The target is the bacterial ribonuclease VapC: MTLLLDTHVLIWALAAPHRLPEAVRARVADRREPLVVSAASAFEIATKNRLGRLPEATALVHSFDEQVTRLGADLIAIEARHAITAGLLDWPHRDPFDRMLAAQAMSEGFELVSADAAFARLSGLSVLWG

The starting design is a 76-residue minibinder: MDEELREALRASVKFFLNSGAFPDPESALRHFKRHKESIRNSIAQQLRERGLDGEEAAKKAVEEMEEFFEKYIKEN

In silico complex, binder last:
């Protein structure tokens, strides 16, 4: 099953992989399990960096494609159907970046890698965390 | 410039160098130099969000990041 990394897991995978549970690290490292990273995570990281909330990501913002390639992940685009699904989710969680990640995972049949318990409330979304 | 921001920018250089995205530290430095103006603008924006005049401080910050790159290369 294809694994979609949430933004937080992406940052840990790049900068602090020891912070991921071992079970998650094993799945992310397994070459037989395709990895994808959403353009929504690029947007989230760049937005938070611009707002001064994630200044340690300044170099990452300007090397994002190289970093995704280094993980062996594919960067996936946001399509209108993903954005519409995200906007229409019957889910009180307001974070637009999280809504987009959920919508893409549900639409494409990906398993979302995330520590955020809020995702567990969405039926039809598979979530991986150790 | 804010010490918190300075430390975060230093951390971003360490991440950049340690990520494995570049075959060697000199390749990482060349990439940084290629994007230097864009990086400076990003830092100026971050400073403005903190209520600071960003243009001169961003120029200095990029110079400090480059010096940190060079120190890392010399030590490794």
């Amino acid at each position: 099953m294809t694994l979609l990394l949430d933004t937080h897991v992406l940052i840990w995978a790049l900068a602090a992989p020891h912070r991921l549970p071992e079970a998650v690290r094993a799945r992310v490292a397994d070459r037989r399990e395709p990895l994808v990273v959403s353009a929504a995570s690029a947007f989230e990281i760049a937005t938070k960096n611009r707002l001064g909330r994630l200044p340690e990501a300044t170099a990452l913002v300007h090397s994002f494609d190289e970093q995704v390639t280094r993980l062996g992940a594919d960067l996936i685009a946001i399509e209108a159907r993903h954005a519409i699904t995200a906007g229409l989710l019957d889910w009180p969680h307001r974070d637009p970046f999280d809504r987009m990640l959920a919508a893409q995972a549900m639409s494409e049949g990906f398993e979302l890698v995330s520590a955020d318990a809020a995702f567990a409330r969405l039926s039809g979304l598979s979530v991986l965390w150790g | 410039m804010d010490e918190e921001l300075r430390e975060a920018l230093r951390a971003s250089v360490k991440f950049f160098l340690n990520s494995g995205a570049f075959p060697d530290p000199e390749s990482a430095l060349r990439h940084f130099k290629r994007h230097k103006e864009s990086i400076r603008n990003s830092i100026a924006q971050q400073l403005r969000e903190r209520g600071l005049d960003g243009e001169e401080a961003a120029k200095k910050a990029v110079e400090e990041m480059e010096e940190f790159f060079e120190k890392y290369i010399k030590e490794n």

The site on VapC comprises helices and loop residues between Asn49 and Arg70, together with Leu14 and Ala15. The binder meets it with its first two helices and the loop between them. All structures and outcomes here are computed predictions, and none has been measured. Every replacement is in the binder, and VapC residues are marked as the target's.

How does the starting design respond to His31Phe and Arg50Lys?

Result: It is predicted to bind more weakly. In helix 2, His31 hydrogen-bonds to the backbone of target His62, while binder Arg50 grazes target Gly52 and Pro55. Phenylalanine cannot make that bond, but the candidate has no reliable placement, so the cause stays open.

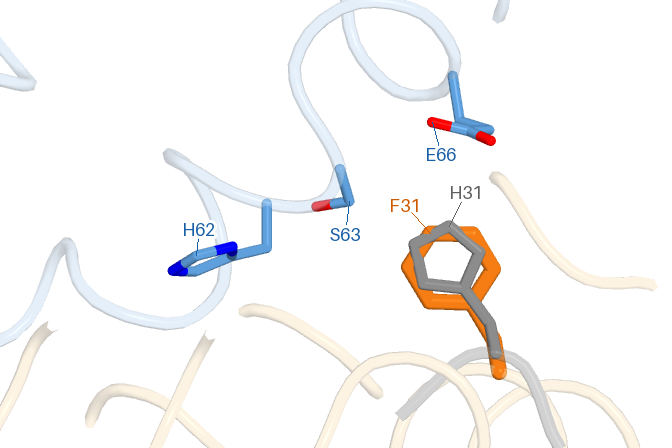
His31Phe is shown with the old side chain gray, the new one orange, and target His62, Ser63 and Glu66 blue. The close-ups each come from a single predicted structure, whose polar contacts are dashed; the text goes by what most predictions agree on, which may be fewer bonds.

What do Ser12Leu and Phe16Tyr do in helix 1?

Result: The modelled interaction gets weaker. Ser12 originally rests against target Glu56, and Phe16 against target Ala59 and Ser63. Both replacements add bulk, which may fit poorly, though the new contacts are uncertain.

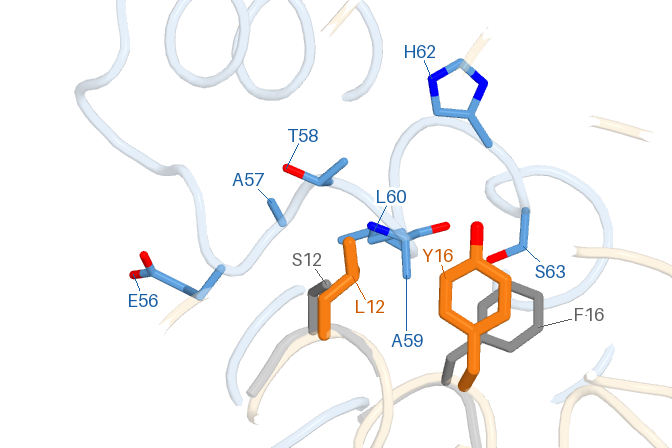
Ser12Leu and Phe16Tyr are overlaid on the earlier pose near target Glu56, Ala59 and Ser63.

How do Ala11Gly, Gly20Val, Phe22Ile and Glu49Ser fare together?

Result: The calculation disfavors them, and the start remains the running best. There, loop residues Gly20 and Phe22 lie by target Arg70 and Glu66, Glu49 meets target Leu51, and Ala11 has no lasting contact. Adding and removing glycines could disturb the backbone, but no dependable pose confirms this.

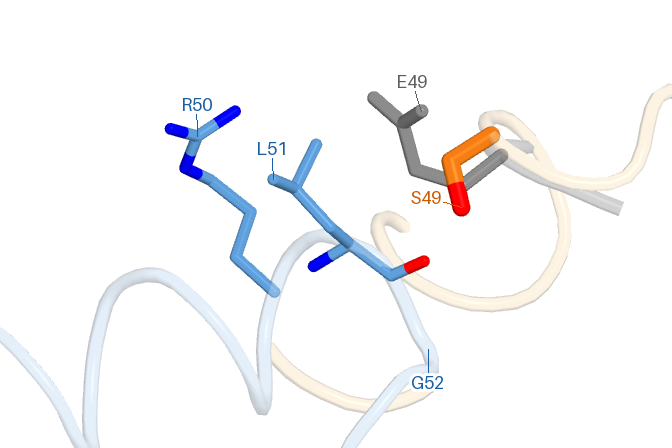
Glu49Ser appears beside target Arg50, Leu51 and Gly52.

What follows from Ser12Asn and Lys74Arg?

Result: The candidate is predicted to bind far more tightly and becomes the running best. Where Ser12 only leaned on target Glu56, Asn12 hydrogen-bonds to the backbone of target Pro55, Thr58 and Ala59 and packs against target Glu56, Thr58 and Ala59. Its amide reaches farther and both donates and accepts hydrogen bonds, which probably explains the gain, since position 74 in helix 3 stays off the interface. Elsewhere, Glu49 gains a salt bridge to target Arg50, while Leu5 and Leu9 lose their contacts.

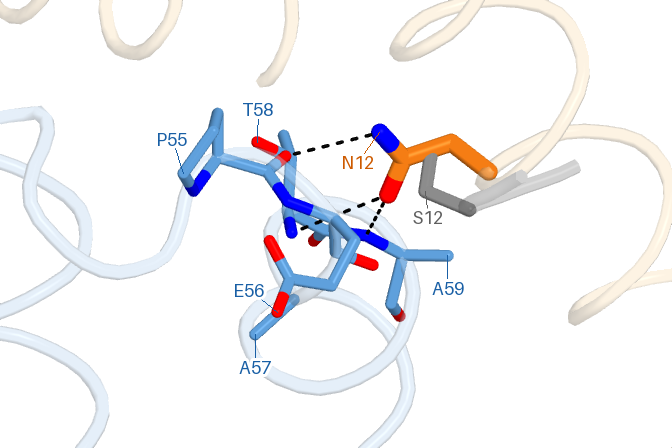
Ser12Asn is drawn with target Pro55 through Ala59.

What is the effect of adding Asp24Ser, His31Phe, Glu49Ala and Arg50Lys?

Result: They are predicted to boost binding, and all carry forward. Phe31 trades histidine's backbone hydrogen bond for packing across target His62, Ser63 and Glu66, a surface that may suit a nonpolar ring. Ala49 gives up the salt bridge but still touches target Leu51, Lys50 brushes target Gly52, and Ser24 makes no steady contact. His31Phe and Arg50Lys were disfavored in the starting design, so their effect appears to depend on the surrounding sequence.

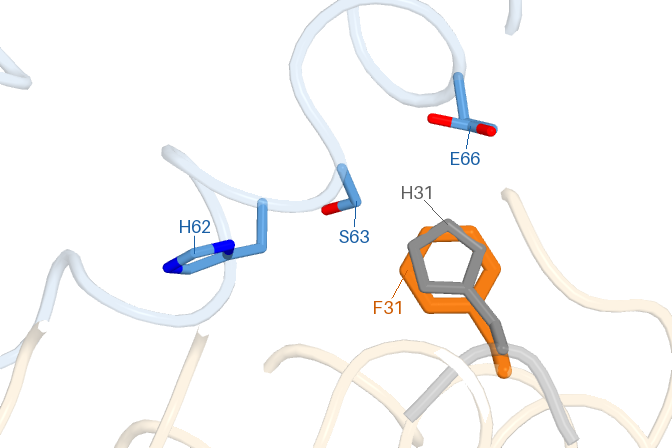
His31Phe is seen against target His62, Ser63 and Glu66.

Where do Ala21Pro and Phe31Tyr lead?

Result: The modelled interaction gets much weaker, with no trustworthy pose. Proline may distort the loop where Ala21 meets target Glu66 and Arg70, and tyrosine's hydroxyl may lack room near target His62.

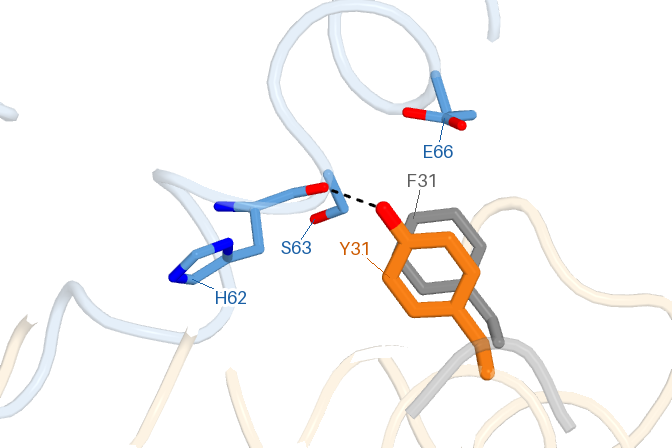
Phe31Tyr appears with target His62, Ser63 and Glu66.

What happens with Ala11Leu and Phe22Ile?

Result: This pair is strongly disfavored by the calculation. Ala11 only skims target Glu56, as Phe22 does target Ser63 and Gln67. These slight contacts do not explain the drop, and the new ones are unresolved.

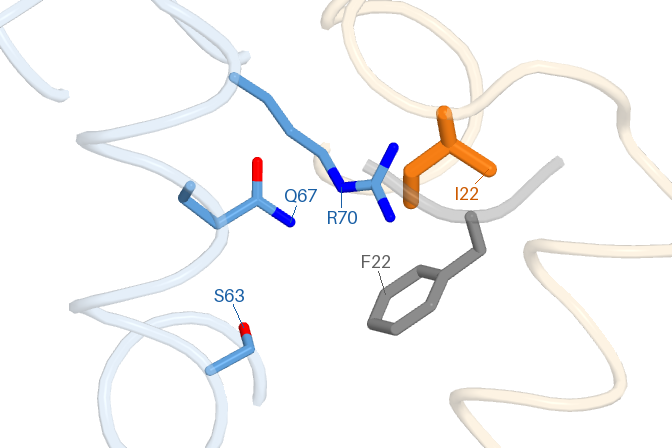
Phe22Ile is shown near target Ser63, Gln67 and Arg70.

How does the running best take Asn12Ser and Phe31His?

Result: Restoring these starting residues is predicted to diminish binding sharply. Ser12 bonds to the backbone of target Glu56 and Ala59 but lacks asparagine's bonds to target Pro55 and Thr58. His31 regains its bond to the backbone of target His62 but packs only against target Ser63. Both cover less of the target, so either could contribute.

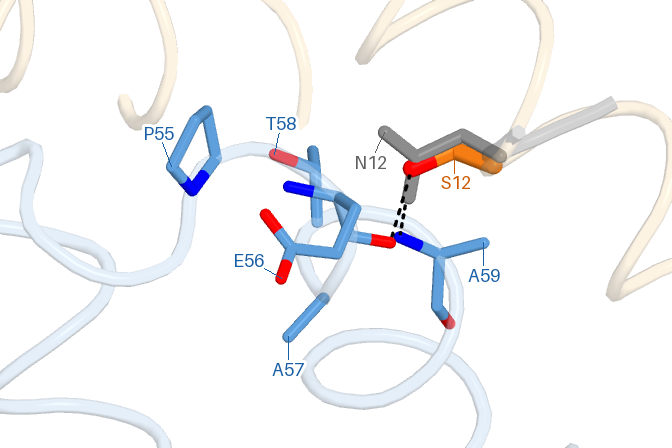
Asn12Ser is drawn beside target Pro55 through Ala59.

What comes of Phe15Leu, Phe16Trp, Phe31Tyr and Gln45Glu?

Result: The candidate is predicted to bind far more weakly and cannot be placed reliably. Phe15 sits in a largely nonpolar patch of target Leu14, Ala15, Ala59, Leu60 and Gln67, which leucine may underfill. However, the side chains at 16 and 31 also grow, and position 45 gains a charge beside target Arg50, so no cause is isolated.

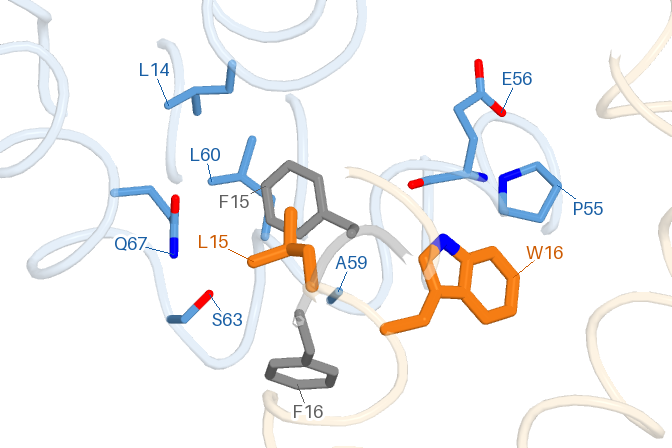
Phe15Leu and Phe16Trp appear with target Leu14, Ala59, Leu60 and Gln67.

How do Phe15Tyr, Phe22Tyr, Phe31Leu and Ser42Asp compare with the running best?

Result: The calculation heavily disfavors them. With the new geometry uncertain, plausible costs include a hydroxyl in Phe15's nonpolar patch, loss of the ring at 31, and disruption of Ser42's hydrogen bond to target His62.

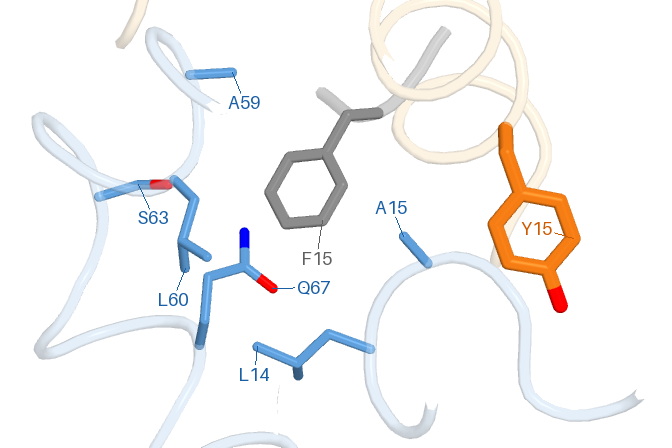
Phe15Tyr is laid onto the earlier pose among target Leu14, Ala15, Leu60 and Gln67.

What do Phe31Trp and Gln46Arg do in helix 2?

Result: They are predicted to diminish binding greatly, leaving no clear pose. Gln46 hydrogen-bonds to target Asn49 and Thr58 and lies against target Arg50. An arginine there may lose those bonds and repel its positive neighbor, while tryptophan may be too large at 31.

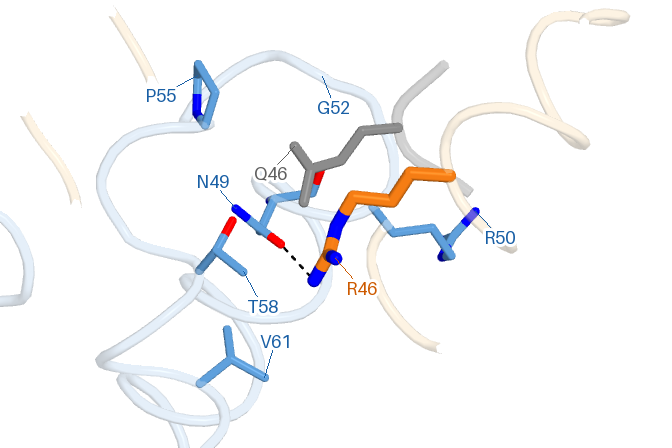
Gln46Arg is shown with target Asn49, Arg50 and Thr58.

What about Ser42Gly and Lys50Gln?

Result: The modelled interaction becomes far weaker. Glycine removes the hydroxyl facing target His62 and tends to loosen helices. Lys50 had only a glancing contact with target Gly52, so position 42 is the likelier cause, although the candidate's contacts are unknown.

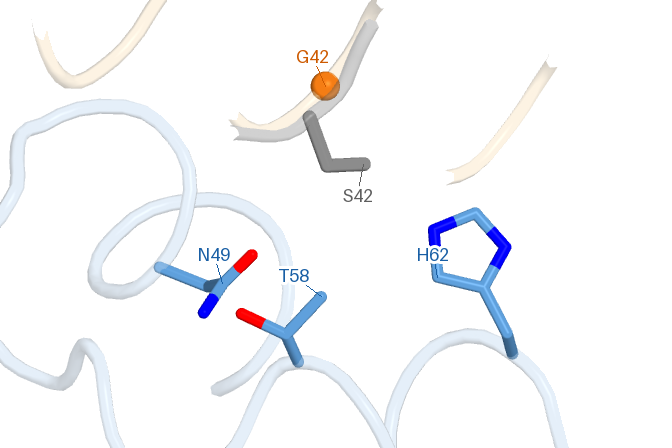
Ser42Gly is overlaid on the earlier pose near target Asn49, Thr58 and His62.

How does a candidate with Gly20Gln and Gln46Leu fare?

Result: It is predicted to bind much more weakly, with no settled placement. Leucine cannot reproduce Gln46's hydrogen bonds to target Asn49 and Thr58. The loop may also need Gly20's flexibility near target Arg70.

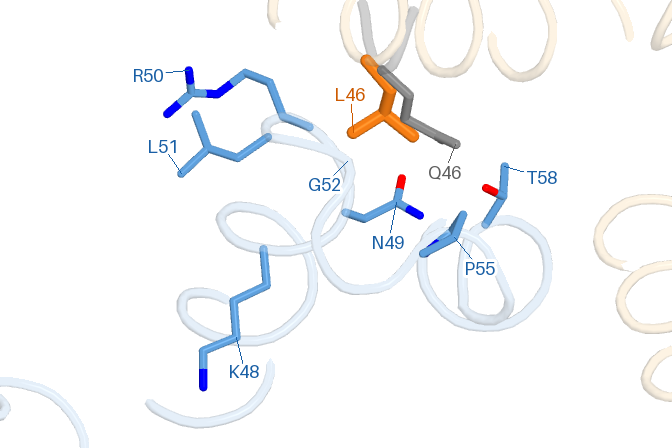
Gln46Leu is laid onto the earlier pose beside target Asn49, Arg50 and Thr58.

What is the outcome of Phe15Gln, Ala21Val, Phe22Tyr and Phe31His?

Result: The set is strongly disfavored by the calculation. Polar glutamine probably suits target Leu14 and Leu60 poorly, but the loop and the ring against target His62 change too, and the new arrangement is uncertain.

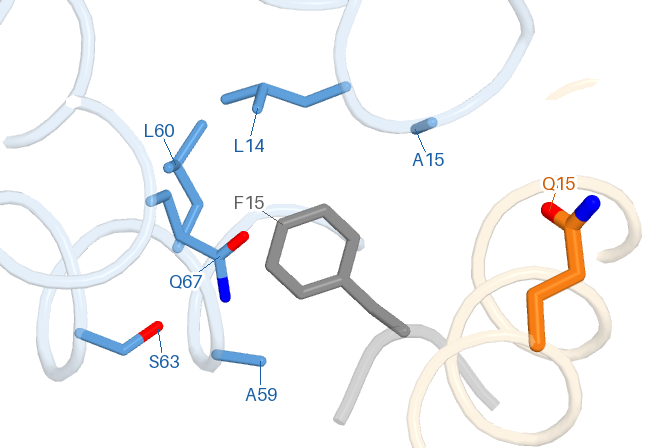
Phe15Gln is superimposed on the earlier pose near target Leu14, Ala59 and Leu60.

What do Ser19Asp, Gln45Gly, Gln46Lys and Ala49Gly bring?

Result: The modelled interaction gets much weaker, and no credible pose emerges. Ser19's hydrogen bond to target Gln67 is at risk, as are the bonds made by Gln46. The glycines strip away side chains that touched target Arg50 and Leu51 and may destabilize helix 2.

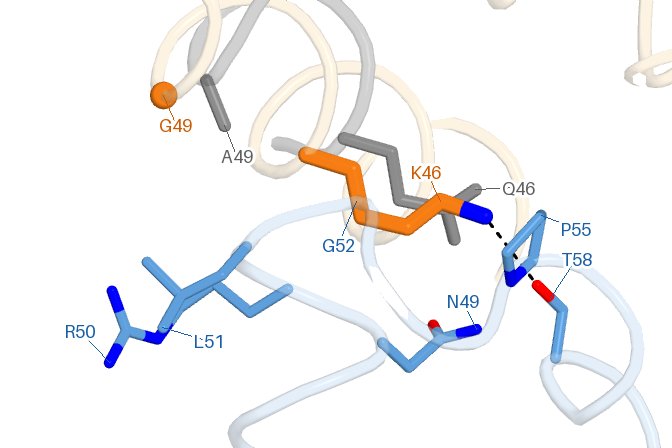
Gln46Lys and Ala49Gly appear with target Asn49, Arg50, Leu51 and Thr58.

How do Asn12Trp and Ala21Ser affect the design?

Result: They are predicted to diminish binding steeply. Tryptophan is probably too bulky to match Asn12's fit along the target backbone, and serine adds polarity where Ala21 meets target Glu66 and Arg70. Neither new residue can be located with confidence.

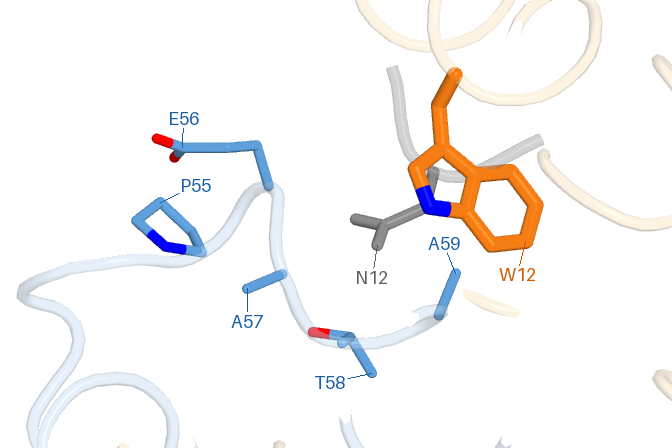
Asn12Trp is overlaid on the earlier pose along target Pro55 through Ala59.

What happens with Phe16Leu and Asn18Gly in helix 1?

Result: The calculation favors this candidate, making it the running best. Leu16 keeps the contact with target Ala59 using a smaller nonpolar side chain, and position 18 has no steady contact before or after. Phe31 loses touch with target Glu66. The contacts do not explain the gain.

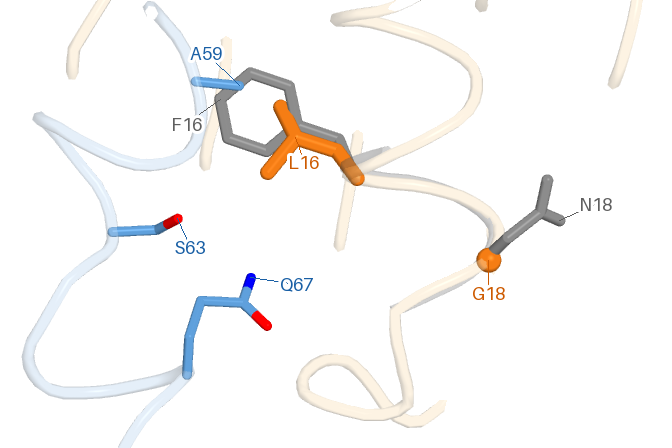
Phe16Leu and Asn18Gly are shown with target Ala59, Ser63 and Gln67.

Where do Arg30Glu, Ile39Phe, Glu63Asp and Phe69Met lead?

Result: Predicted binding is about the same, so the running best stands. Ile39 touches target His62, whereas Phe39 also reaches target Thr58 and Ala59, and Gln46 picks up target Pro55. The other replacements lie off the interface. Broader contact brings no evident advantage in this combination.

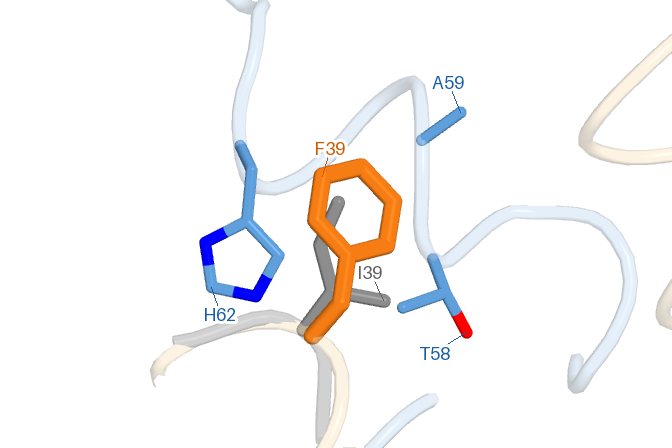
Ile39Phe is drawn against target Thr58, Ala59 and His62.

The overall best carries Ser12Asn, Phe16Leu, Asn18Gly, Asp24Ser, His31Phe, Glu49Ala, Arg50Lys and Lys74Arg. Its interface is modelled with confidence, and it is predicted to bind far more tightly than the start.

Its sequence is: MDEELREALRANVKFLLGSGAFPSPESALRFFKRHKESIRNSIAQQLRAKGLDGEEAAKKAVEEMEEFFEKYIREN

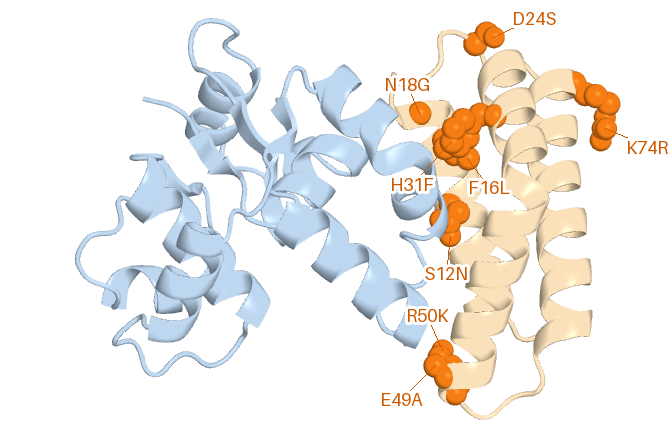
The whole final complex shows the target in pale blue and the binder in pale orange, with side chains that differ from the start as orange spheres.

Against VapC, the predictions favor a first helix with Asn12 bonding to the backbone of target Pro55, Thr58 and Ala59, Phe15 covering the patch around target Leu14 and Leu60, a nonpolar residue at 16, and Ser19 bonding to target Gln67. In helix 2, they favor Phe31, Ser38, a nonpolar residue at 39 and Ser42 around target His62, with Gln46's neutral amide reaching target Asn49 and Thr58.

Replacements always came in groups, so preferences at single positions are inferences. With that caution, the predictions argue against bulky residues at 12, replacing Phe15, Ser42 or Gln46, enlarging Phe31, altering the Gly20 to Phe22 loop, and putting glycine on the contact face of helix 2.